Reading replacements in a minibinder against RecX

The target is the regulatory protein RecX: MSQALEKLRQYCAYQERCHSEVKYRALELGMRGNEVEEAIAALIADNFLNEERFAKAYAGGKFRMKQWGRKKIQASLKMKQVSAYCIKKGLAEIDEDDYLQVVQQQAEKKYQSLKGEIPMKRKYKTMQYLLQRGFEQELISEALEQIANNSDFK

The starting minibinder is: MTIRERATELEAELQRKLAEVRAAPATEKTEQRERDLLIMIADVQMVLLEGPFDEDDRNFIRNKRSEVL

Predicted complex (target, then binder):
Amino acid sequence: MSQALEKLRQYCAYQERCHSEVKYRALELGMRGNEVEEAIAALIADNFLNEERFAKAYAGGKFRMKQWGRKKIQASLKMKQVSAYCIKKGLAEIDEDDYLQVVQQQAEKKYQSLKGEIPMKRKYKTMQYLLQRGFEQELISEALEQIANNSDFK
Amino acid sequence: MTIRERATELEAELQRKLAEVRAAPATEKTEQRERDLLIMIADVQMVLLEGPFDEDDRNFIRNKRSEVL
């Protein structure tokens, strides 16, 4: 086992990695051509590297830590060249009830921060804010409707 | 304390709790607790790796420290 392959194993053991991260690290270690692909295959075979595990850890983590919506998580995973299959599996790791609760809480917090503006403008700004964080428009609309029906937010 | 110091302290406590769970007899409950702790550790390690820290990171670490410490 080459010294470079052992460093790649340690790299994967510290934290879940996607294939593109491992490829970049292998190039930094001086690997080239088929050597990189053979290293990746070996890491997968020995279960050091699993892009589905990566996608699940990444999606769950960004949701828990950054409260990103699924669209932002998906875009970030696409930039990392993660497959559509693994992205789907990663997004499925997010509990739907927890996700809906975060949408509602984020909408309420943003809407309250705009107290003093007319309701139409507050709703618009709240929608844009949550869209930017990657939440689905349909879910944001539902949260805003619940806010409109709750006198505590007037 | 800095957010890095707070996150480092939190990770250390989570690792201690993980060691306690692993020393206990394996049951469905202790195995679930182990999985939960591993998730928390991975999340805190991601914060530590991915600086610079933003307001979301600070809130996450503060809230998790309150739950764990």
């Amino acid at each position: 086992m080459s010294q470079a392959l052992e460093k790649l194993r340690q790299y994967c053991a510290y934290q879940e990695r996607c294939h593109s991260e491992v490829k970049y690290r292998a190039l930094e270690l001086g690997m080239r051509g088929n050597e990189v692909e053979e290293a990746i295959a070996a890491l997968i075979a020995d279960n050091f590297l699993n892009e589905e595990r990566f996608a699940k850890a990444y999606a769950g983590g960004k949701f828990r830590m950054k409260q990103w919506g699924r669209k932002k998580i998906q875009a970030s995973l696409k930039m990392k060249q993660v497959s559509a299959y693994c992205i789907k599996k990663g997004l499925a790791e997010i509990d739907e009830d927890d996700y809906l609760q975060v949408v509602q809480q984020q909408a309420e917090k943003k809407y309250q921060s705009l107290k003093g503006e007319i309701p139409m403008k507050r709703k618009y700004k709240t929608m844009q804010y949550l869209l930017q964080r990657g939440f689905e428009q349909e879910l944001i609309s539902e949260a805003l409707e619940q806010i409109a029906n709750n006198s505590d937010f007037k | 304390m800095t957010i890095r110091e707070r996150a480092t302290e939190l990770e250390a406590e989570l690792q201690r709790k993980l060691a306690e769970v692993r020393a206990a007899p394996a049951t469905e409950k202790t195995e679930q607790r182990e999985r939960d702790l591993l998730i928390m550790i991975a999340d805190v390690q991601m914060v530590l790796l991915e600086g610079p820290f933003d307001e979301d990171d600070r809130n996450f670490i503060r809230n998790k420290r309150s739950e764990v410490l």

All structures and effects on binding here are computed estimates, not laboratory measurements.

Round 1. Gln45, in the binder's second helix, only grazes the target's Tyr14. With Q45R, does the binder hold on any differently?

Prediction: Yes, it holds on far better. Arg45 lies against Tyr14 and hydrogen bonds to its backbone, while the backbone of binder Ala42 bonds to target Gln15 and binder Val47 leaves target Met65. Arginine's reach and hydrogen-bonding tip probably secure this patch. This becomes the working design.

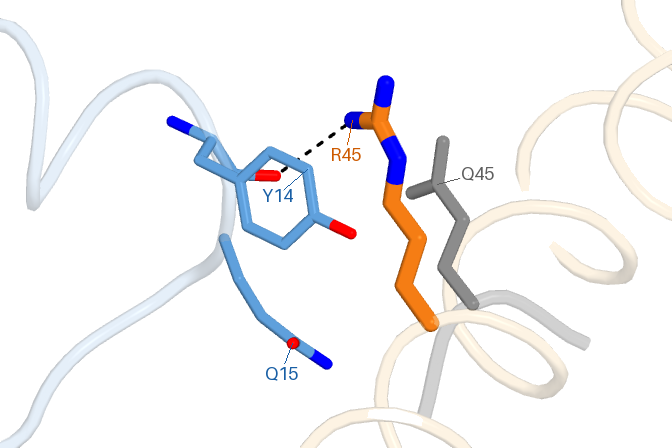
Q45R beside Tyr14 and Gln15, with the old side chain gray, the new one orange and target residues blue. Only one of the repeated predictions is pictured each time, with dashes for its possible hydrogen bonds; a bond that most other predictions lack is treated as absent in the text.

Round 2. In the binder's third helix, Asp56 rests on target Lys66 and forms a salt bridge with target Arg133, while Asp57 pairs with Lys66. Do D56N and D57E together tend to improve or spoil binding?

Prediction: They tend to spoil it badly. Asn56 bonds to the Lys66 backbone but loses Arg133. Glu57 keeps its salt bridge and adds contact with target Met65, yet binder Asp54 loses Lys66. The acidic cluster may be sensitive to spacing.

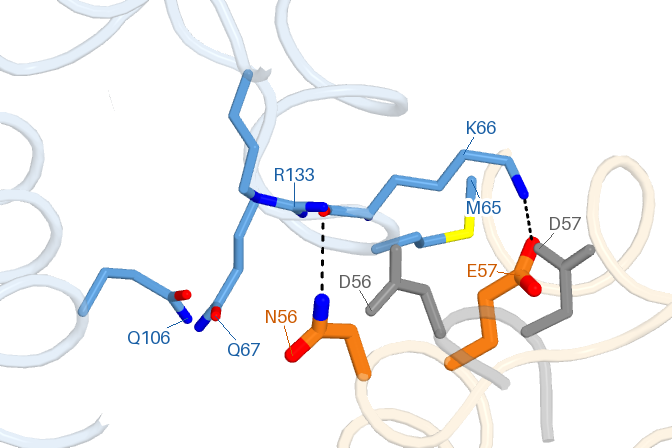
D56N and D57E with the target's Met65, Lys66 and Arg133.

Round 3. Binder Asp56 meets the target's Lys66 and Arg133, and Phe60, a turn further along, lies on target Met65. Would a variant with D56N and F60Y bind better or worse than the working design?

Prediction: Neither, it is about the same. Asn56 again trades the Arg133 salt bridge for a bond to the Lys66 backbone, and Tyr60 covers target Arg64 as well as Met65. That bridge seems dispensable, unless the tyrosine offsets its loss. Neither replacement is kept.

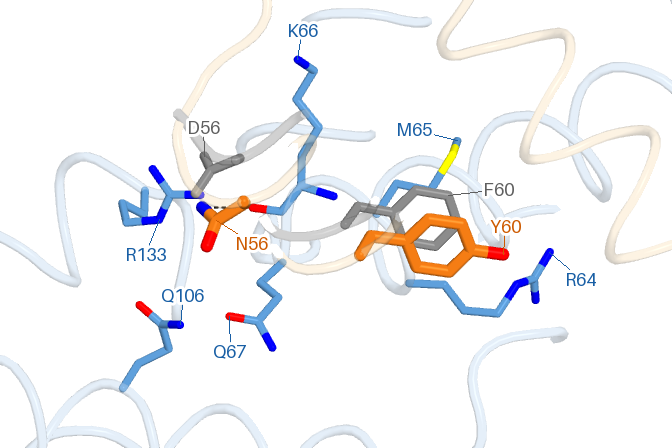
D56N and F60Y with the target's Arg64, Met65, Lys66 and Arg133.

Round 4. Met46, in the binder's second helix, nestles against the target's Tyr58, Lys62 and Met65. Asp54, in the following loop, pairs with target Lys66. How do M46K and D54Q affect the bound state?

Prediction: It is strongly destabilised, and the binder sits differently. Lys46 finds no lasting partner, and Gln54 only brushes target Lys72. Adding a positive charge and removing a negative one probably both suit this lysine-rich surface poorly.

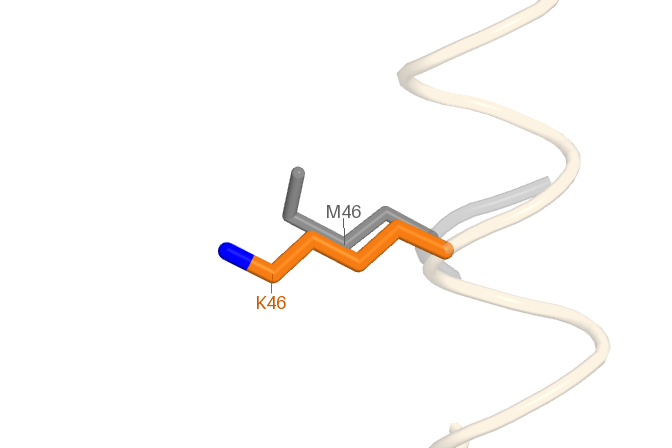
M46K with the two binders superposed and no target residue near enough to draw.

Round 5. In the second helix, binder Asp43 forms a salt bridge with target Arg64 and touches Met65, while binder Arg45 grips target Tyr14. Do D43Y and R45K change the binder's hold?

Prediction: Yes, much of the hold is lost, and no reliable bound arrangement emerges. Tyrosine cannot supply the charge that pairs with Arg64, and lysine lacks arginine's broad tip. Either could be responsible.

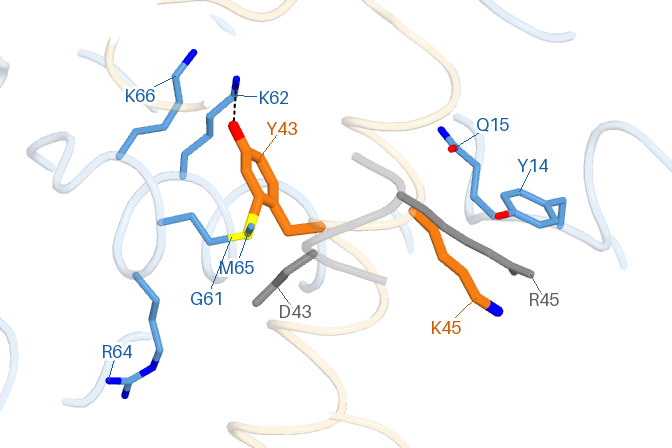
D43Y and R45K with the target's Tyr14, Gln15, Arg64 and Met65.

Round 6. Glu50, at the end of the binder's second helix, forms a salt bridge with target Lys62. Is E50W likely to help or harm binding?

Prediction: It harms binding greatly, leaving the binder's placement uncertain. This replacement comes alone, so the effect belongs to position 50. Lost charge pairing, the bulk of tryptophan, or both may explain it.

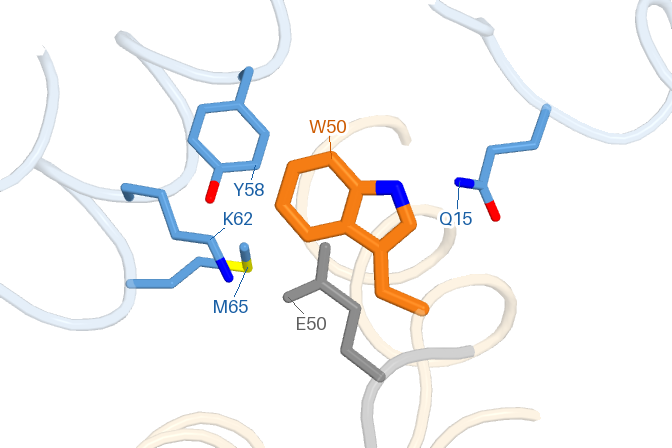
E50W with the target's Gln15, Tyr58, Lys62 and Met65.

Round 7. Binder Arg45 bonds to the backbone of target Tyr14, and binder Phe60 rests on target Met65. Is a variant with R45K and F60H a stronger or weaker binder?

Prediction: Much weaker, with no dependable model of the complex. Both variants containing R45K have fared badly, which suggests that positive charge alone cannot stand in for arginine. Each has a second replacement, however, and histidine may contribute here.

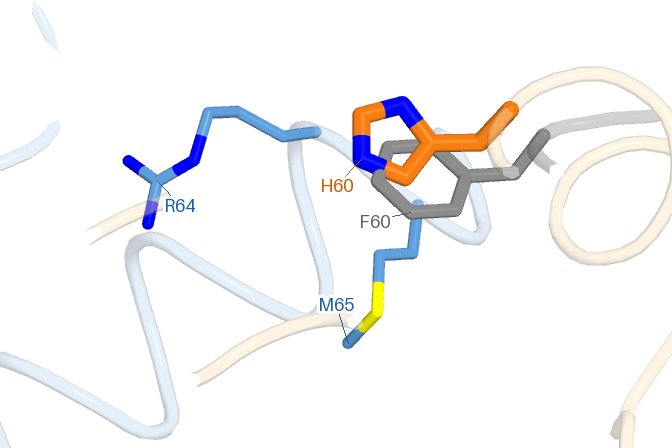
F60H, overlaid on the earlier design's pose, with the target's Arg64 and Met65.

Round 8. Leu49, in the binder's second helix, lies against the target's Tyr14 and Gln15, and binder Phe60 against target Met65. What do L49T and F60Y do to the bound state?

Prediction: They stabilise it. Thr49 still touches Tyr14 and now hydrogen bonds to Gln15, while Tyr60 stays on Met65. The binder's backbone bond to Gln15 shifts from Ala42 to Arg45. Threonine's hydroxyl plausibly suits the glutamine's amide, though its effect is not isolated. Both replacements enter the working design.

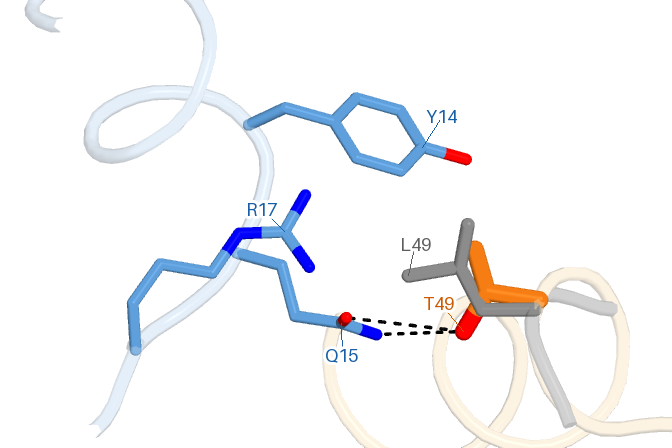
L49T with the target's Tyr14, Gln15 and Arg17.

Round 9. Binder Asp43 pairs with target Arg64, and binder Met46 sits among the target's Tyr58, Lys62 and Met65. With D43Q and M46V swapped in, is the hold any different?

Prediction: Yes, it is far poorer, and the binder has no convincing position. Glutamine is polar but uncharged, and short, branched valine probably cannot reach where methionine does. The two effects cannot be separated.

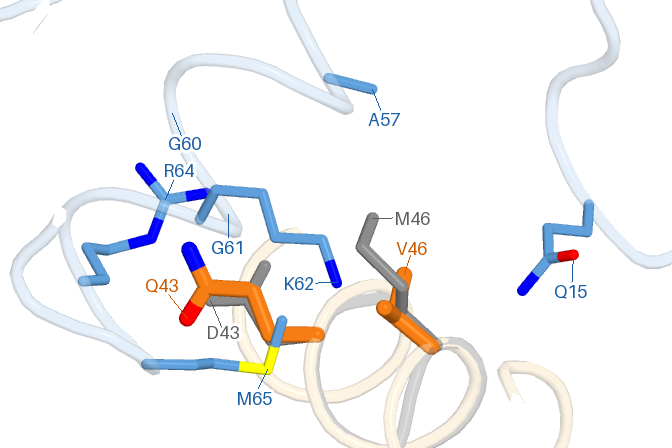
D43Q and M46V, overlaid on the earlier design's pose, with the target's Lys62, Arg64 and Met65.

Round 10. Glu11, in the binder's first helix, just skims target Tyr14, while binder Met46 contacts the target's Tyr58, Lys62 and Met65. Do E11L and M46P tend to improve or spoil binding?

Prediction: They spoil it severely. Leu11 makes no consistent contact, and Pro46 touches target Gln15 instead of methionine's partners. Some contacts appear elsewhere, but binder Arg45 loses its hydrogen bonds to Tyr14 and Gln15. Proline may distort the helix, upsetting its neighbour too.

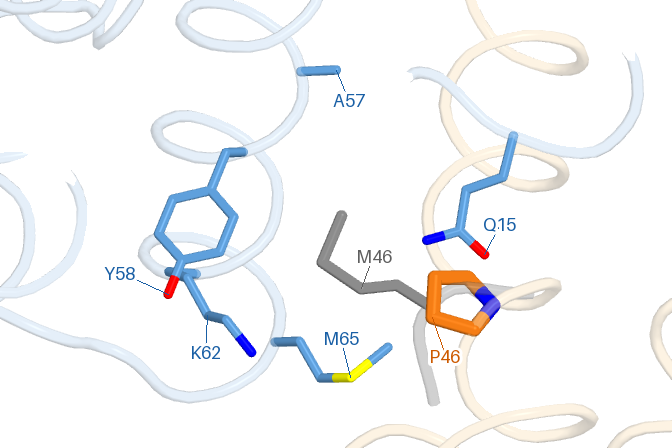
M46P with the target's Gln15, Tyr58, Lys62 and Met65.

Round 11. Binder Glu11 lies at the fringe of target Tyr14, and binder Tyr60 leans on target Met65. Would E11W with Y60M bind better or worse than the working design?

Prediction: Far worse, with no trustworthy bound arrangement. Tryptophan might crowd the Tyr14 patch, but the known contacts do not explain so large a drop or show which replacement causes it.

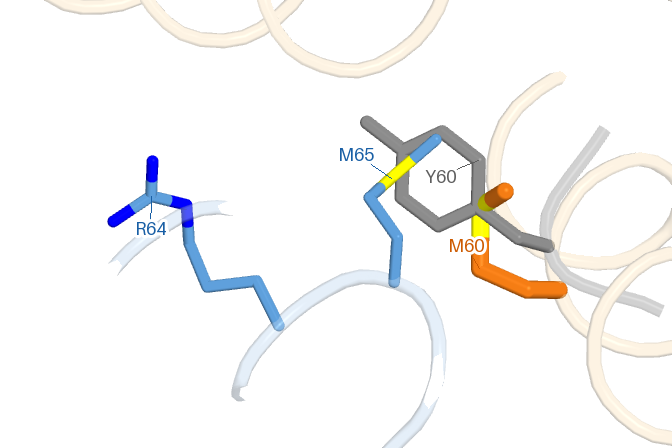
Y60M with the target's Arg64 and Met65.

Round 12. Binder Asp43 forms a salt bridge with target Arg64, and the binder's loop residue Asp54 forms one with target Lys66. How does the bound state respond to D43E and D54L?

Prediction: It is greatly destabilised, and its geometry becomes uncertain. Leucine cannot pair with a lysine's charge. Glutamate remains acidic, but its extra length may fit poorly against the target's helix. Either change could account for the loss.

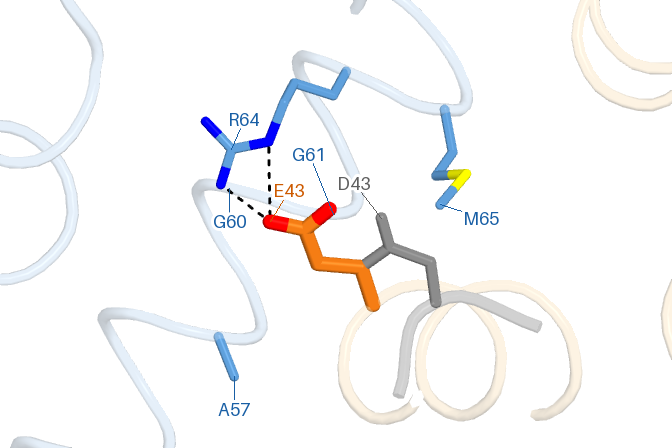
D43E with the target's Gly61, Arg64 and Met65.

Round 13. Binder Met46 fits against the target's Tyr58, Lys62 and Met65, and binder Asp54 pairs with target Lys66. Do M46L and D54Y alter how well the binder holds on?

Prediction: Yes, it holds on far less well and finds no clear placement. Leucine is hydrophobic like methionine but branched and less adaptable, while tyrosine removes the loop's negative charge. Shape, charge or both may matter.

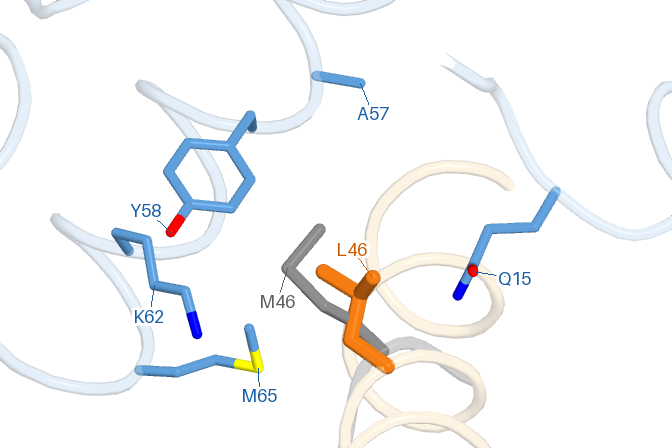
M46L, overlaid on the earlier design's pose, with the target's Tyr58, Lys62 and Met65.

Round 14. Binder Asp43 engages the target's Arg64 and Met65, and binder Arg45 its Tyr14 and Gln15. Should D43Y with R45E help or harm binding?

Prediction: The pair harms it greatly, and no credible complex forms in the model. Tyrosine gives up the salt bridge, and glutamate's side chain cannot donate a hydrogen bond to the Tyr14 backbone. Two anchors are probably lost at once.

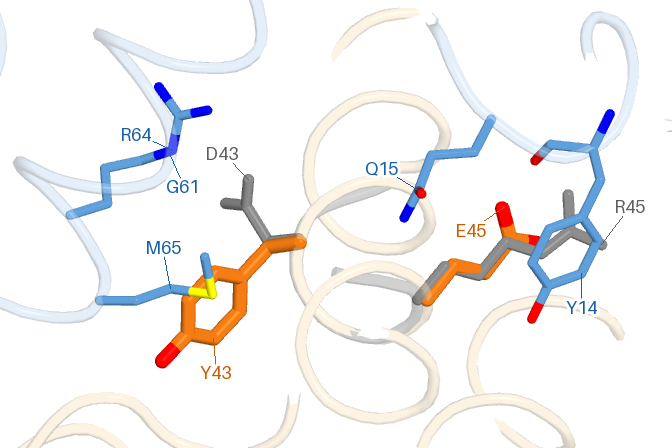
D43Y and R45E, overlaid on the earlier design's pose, with the target's Tyr14, Gln15, Arg64 and Met65.

Round 15. Asp57, in the binder's third helix, forms a salt bridge with target Lys66. Does D57E alone give better or worse binding?

Prediction: Worse. Glu57 keeps the bridge and also lies against Lys66. Elsewhere, binder Val47 gains target Met65 while binder Thr49 slips off target Tyr14. Since charge is unchanged, the longer side chain probably nudges the fit, which may also be part of the loss in round 2.

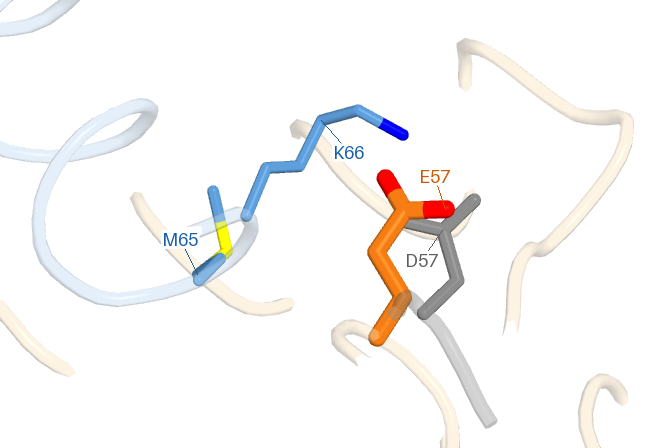
D57E with the target's Met65 and Lys66.

Round 16. Ile39, in the binder's second helix, hardly reaches target Arg64, while binder Arg45 hydrogen bonds to the target's Tyr14 and Gln15. What is the impact of I39Q and R45V on the bound state?

Prediction: It is destabilised. Gln39 settles against Arg64, and Val45 touches Tyr14 and Gln15 without the hydrogen bonds, whose loss is a plausible cause. The drop is milder than in the variants with Lys45 or Glu45, though the accompanying replacements differ.

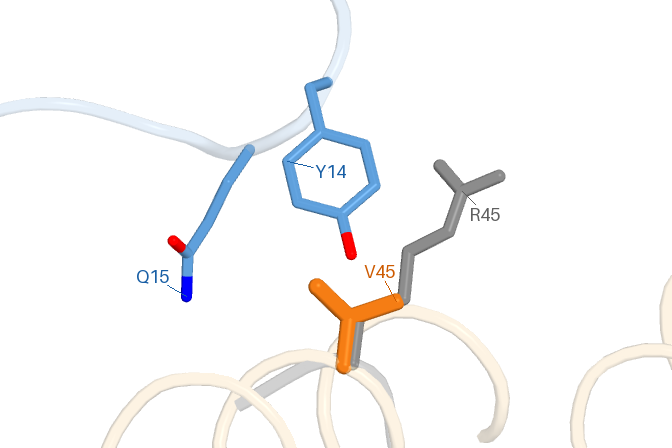
R45V with the target's Tyr14 and Gln15.

Round 17. Pro52, in the binder's loop, has no lasting contact with the target, and binder Tyr60 rests on target Met65. With P52D and Y60S, does the binder hold on any differently?

Prediction: Yes, it holds on better. Ser60 still touches Met65 and hydrogen bonds to its backbone, while Asp52 just brushes target Lys66. Binder Val47 takes over from Met46 against Met65, and binder Thr49 leans on target Gln15 instead of Tyr14. The new bond or the extra negative charge near Lys66 could explain the gain. Both replacements join the working design.

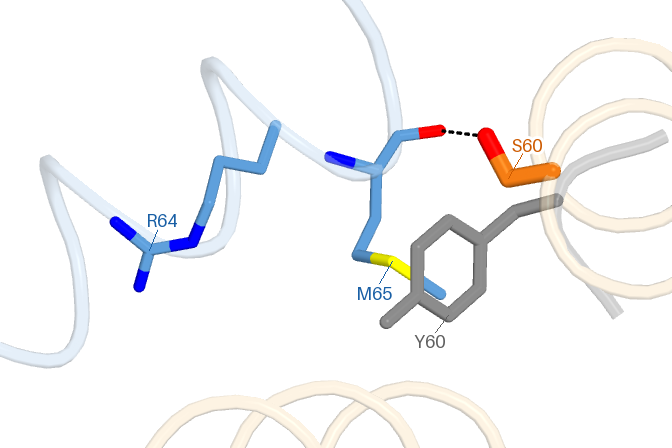
Y60S with the target's Arg64 and Met65.

Round 18. Binder Asp43 pairs with target Arg64, and binder Ser60 bonds to the backbone of target Met65. Do D43T and S60E tend to improve or spoil binding?

Prediction: They spoil it badly, leaving the bound position unresolved. Threonine removes the charge facing Arg64, and glutamate lacks serine's hydrogen-bond donor. Either loss may be enough.

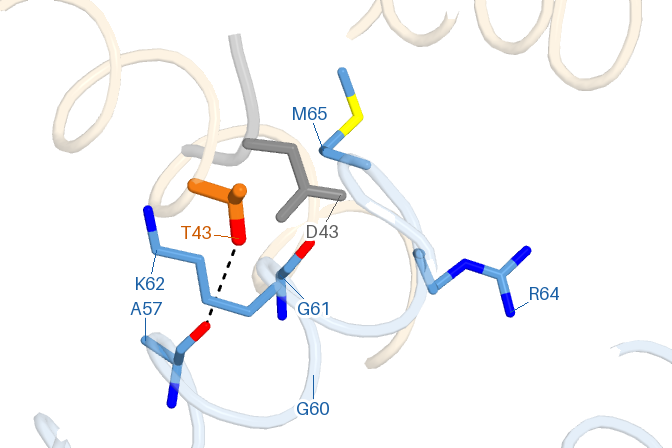
D43T with the target's Gly61, Arg64 and Met65.

The best design overall comes from round 17 and carries Q45R, L49T, P52D and F60S. It is predicted to bind far better than the start, with a confidently modelled interface.

Its sequence is: MTIRERATELEAELQRKLAEVRAAPATEKTEQRERDLLIMIADVRMVLTEGDFDEDDRNSIRNKRSEVL

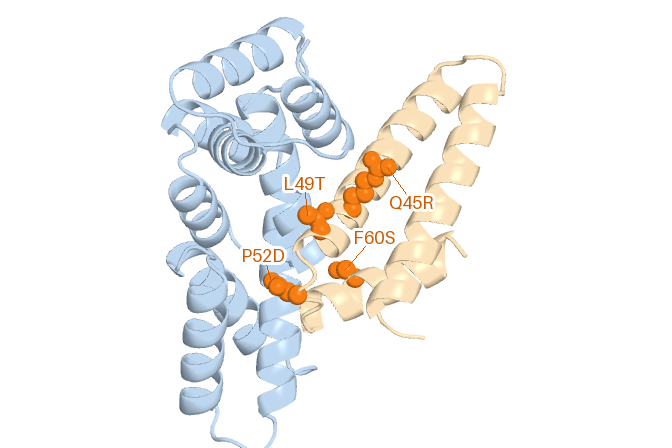
The final complex, with the target pale blue, the binder pale orange and side chains that differ from the start as orange spheres.

The predictions favor a binder that meets RecX's basic residues with acids: Asp43 for target Arg64, Glu50 for Lys62, and Asp54 and Asp57 for Lys66. Binder Asp56 pairs with target Arg133 but seems less essential. At the target's Tyr14 and Gln15, they favor hydrogen bonding through arginine at binder position 45, the clearest single gain, and probably threonine at 49.

For packing, they favor flexible Met46 against the target's Tyr58 and Lys62, with the binder's Val47, Ser60 and Lys64 around target Met65. Position 60 needs no ring, at least when serine is accompanied by Asp52.

They argue against tryptophan at 50 and lengthening Asp57 to glutamate, each unfavourable alone. Replacing Asp43, Arg45, Met46 or Asp54 also looks risky: every such variant is predicted to bind worse, though each carries a second replacement that may share the blame.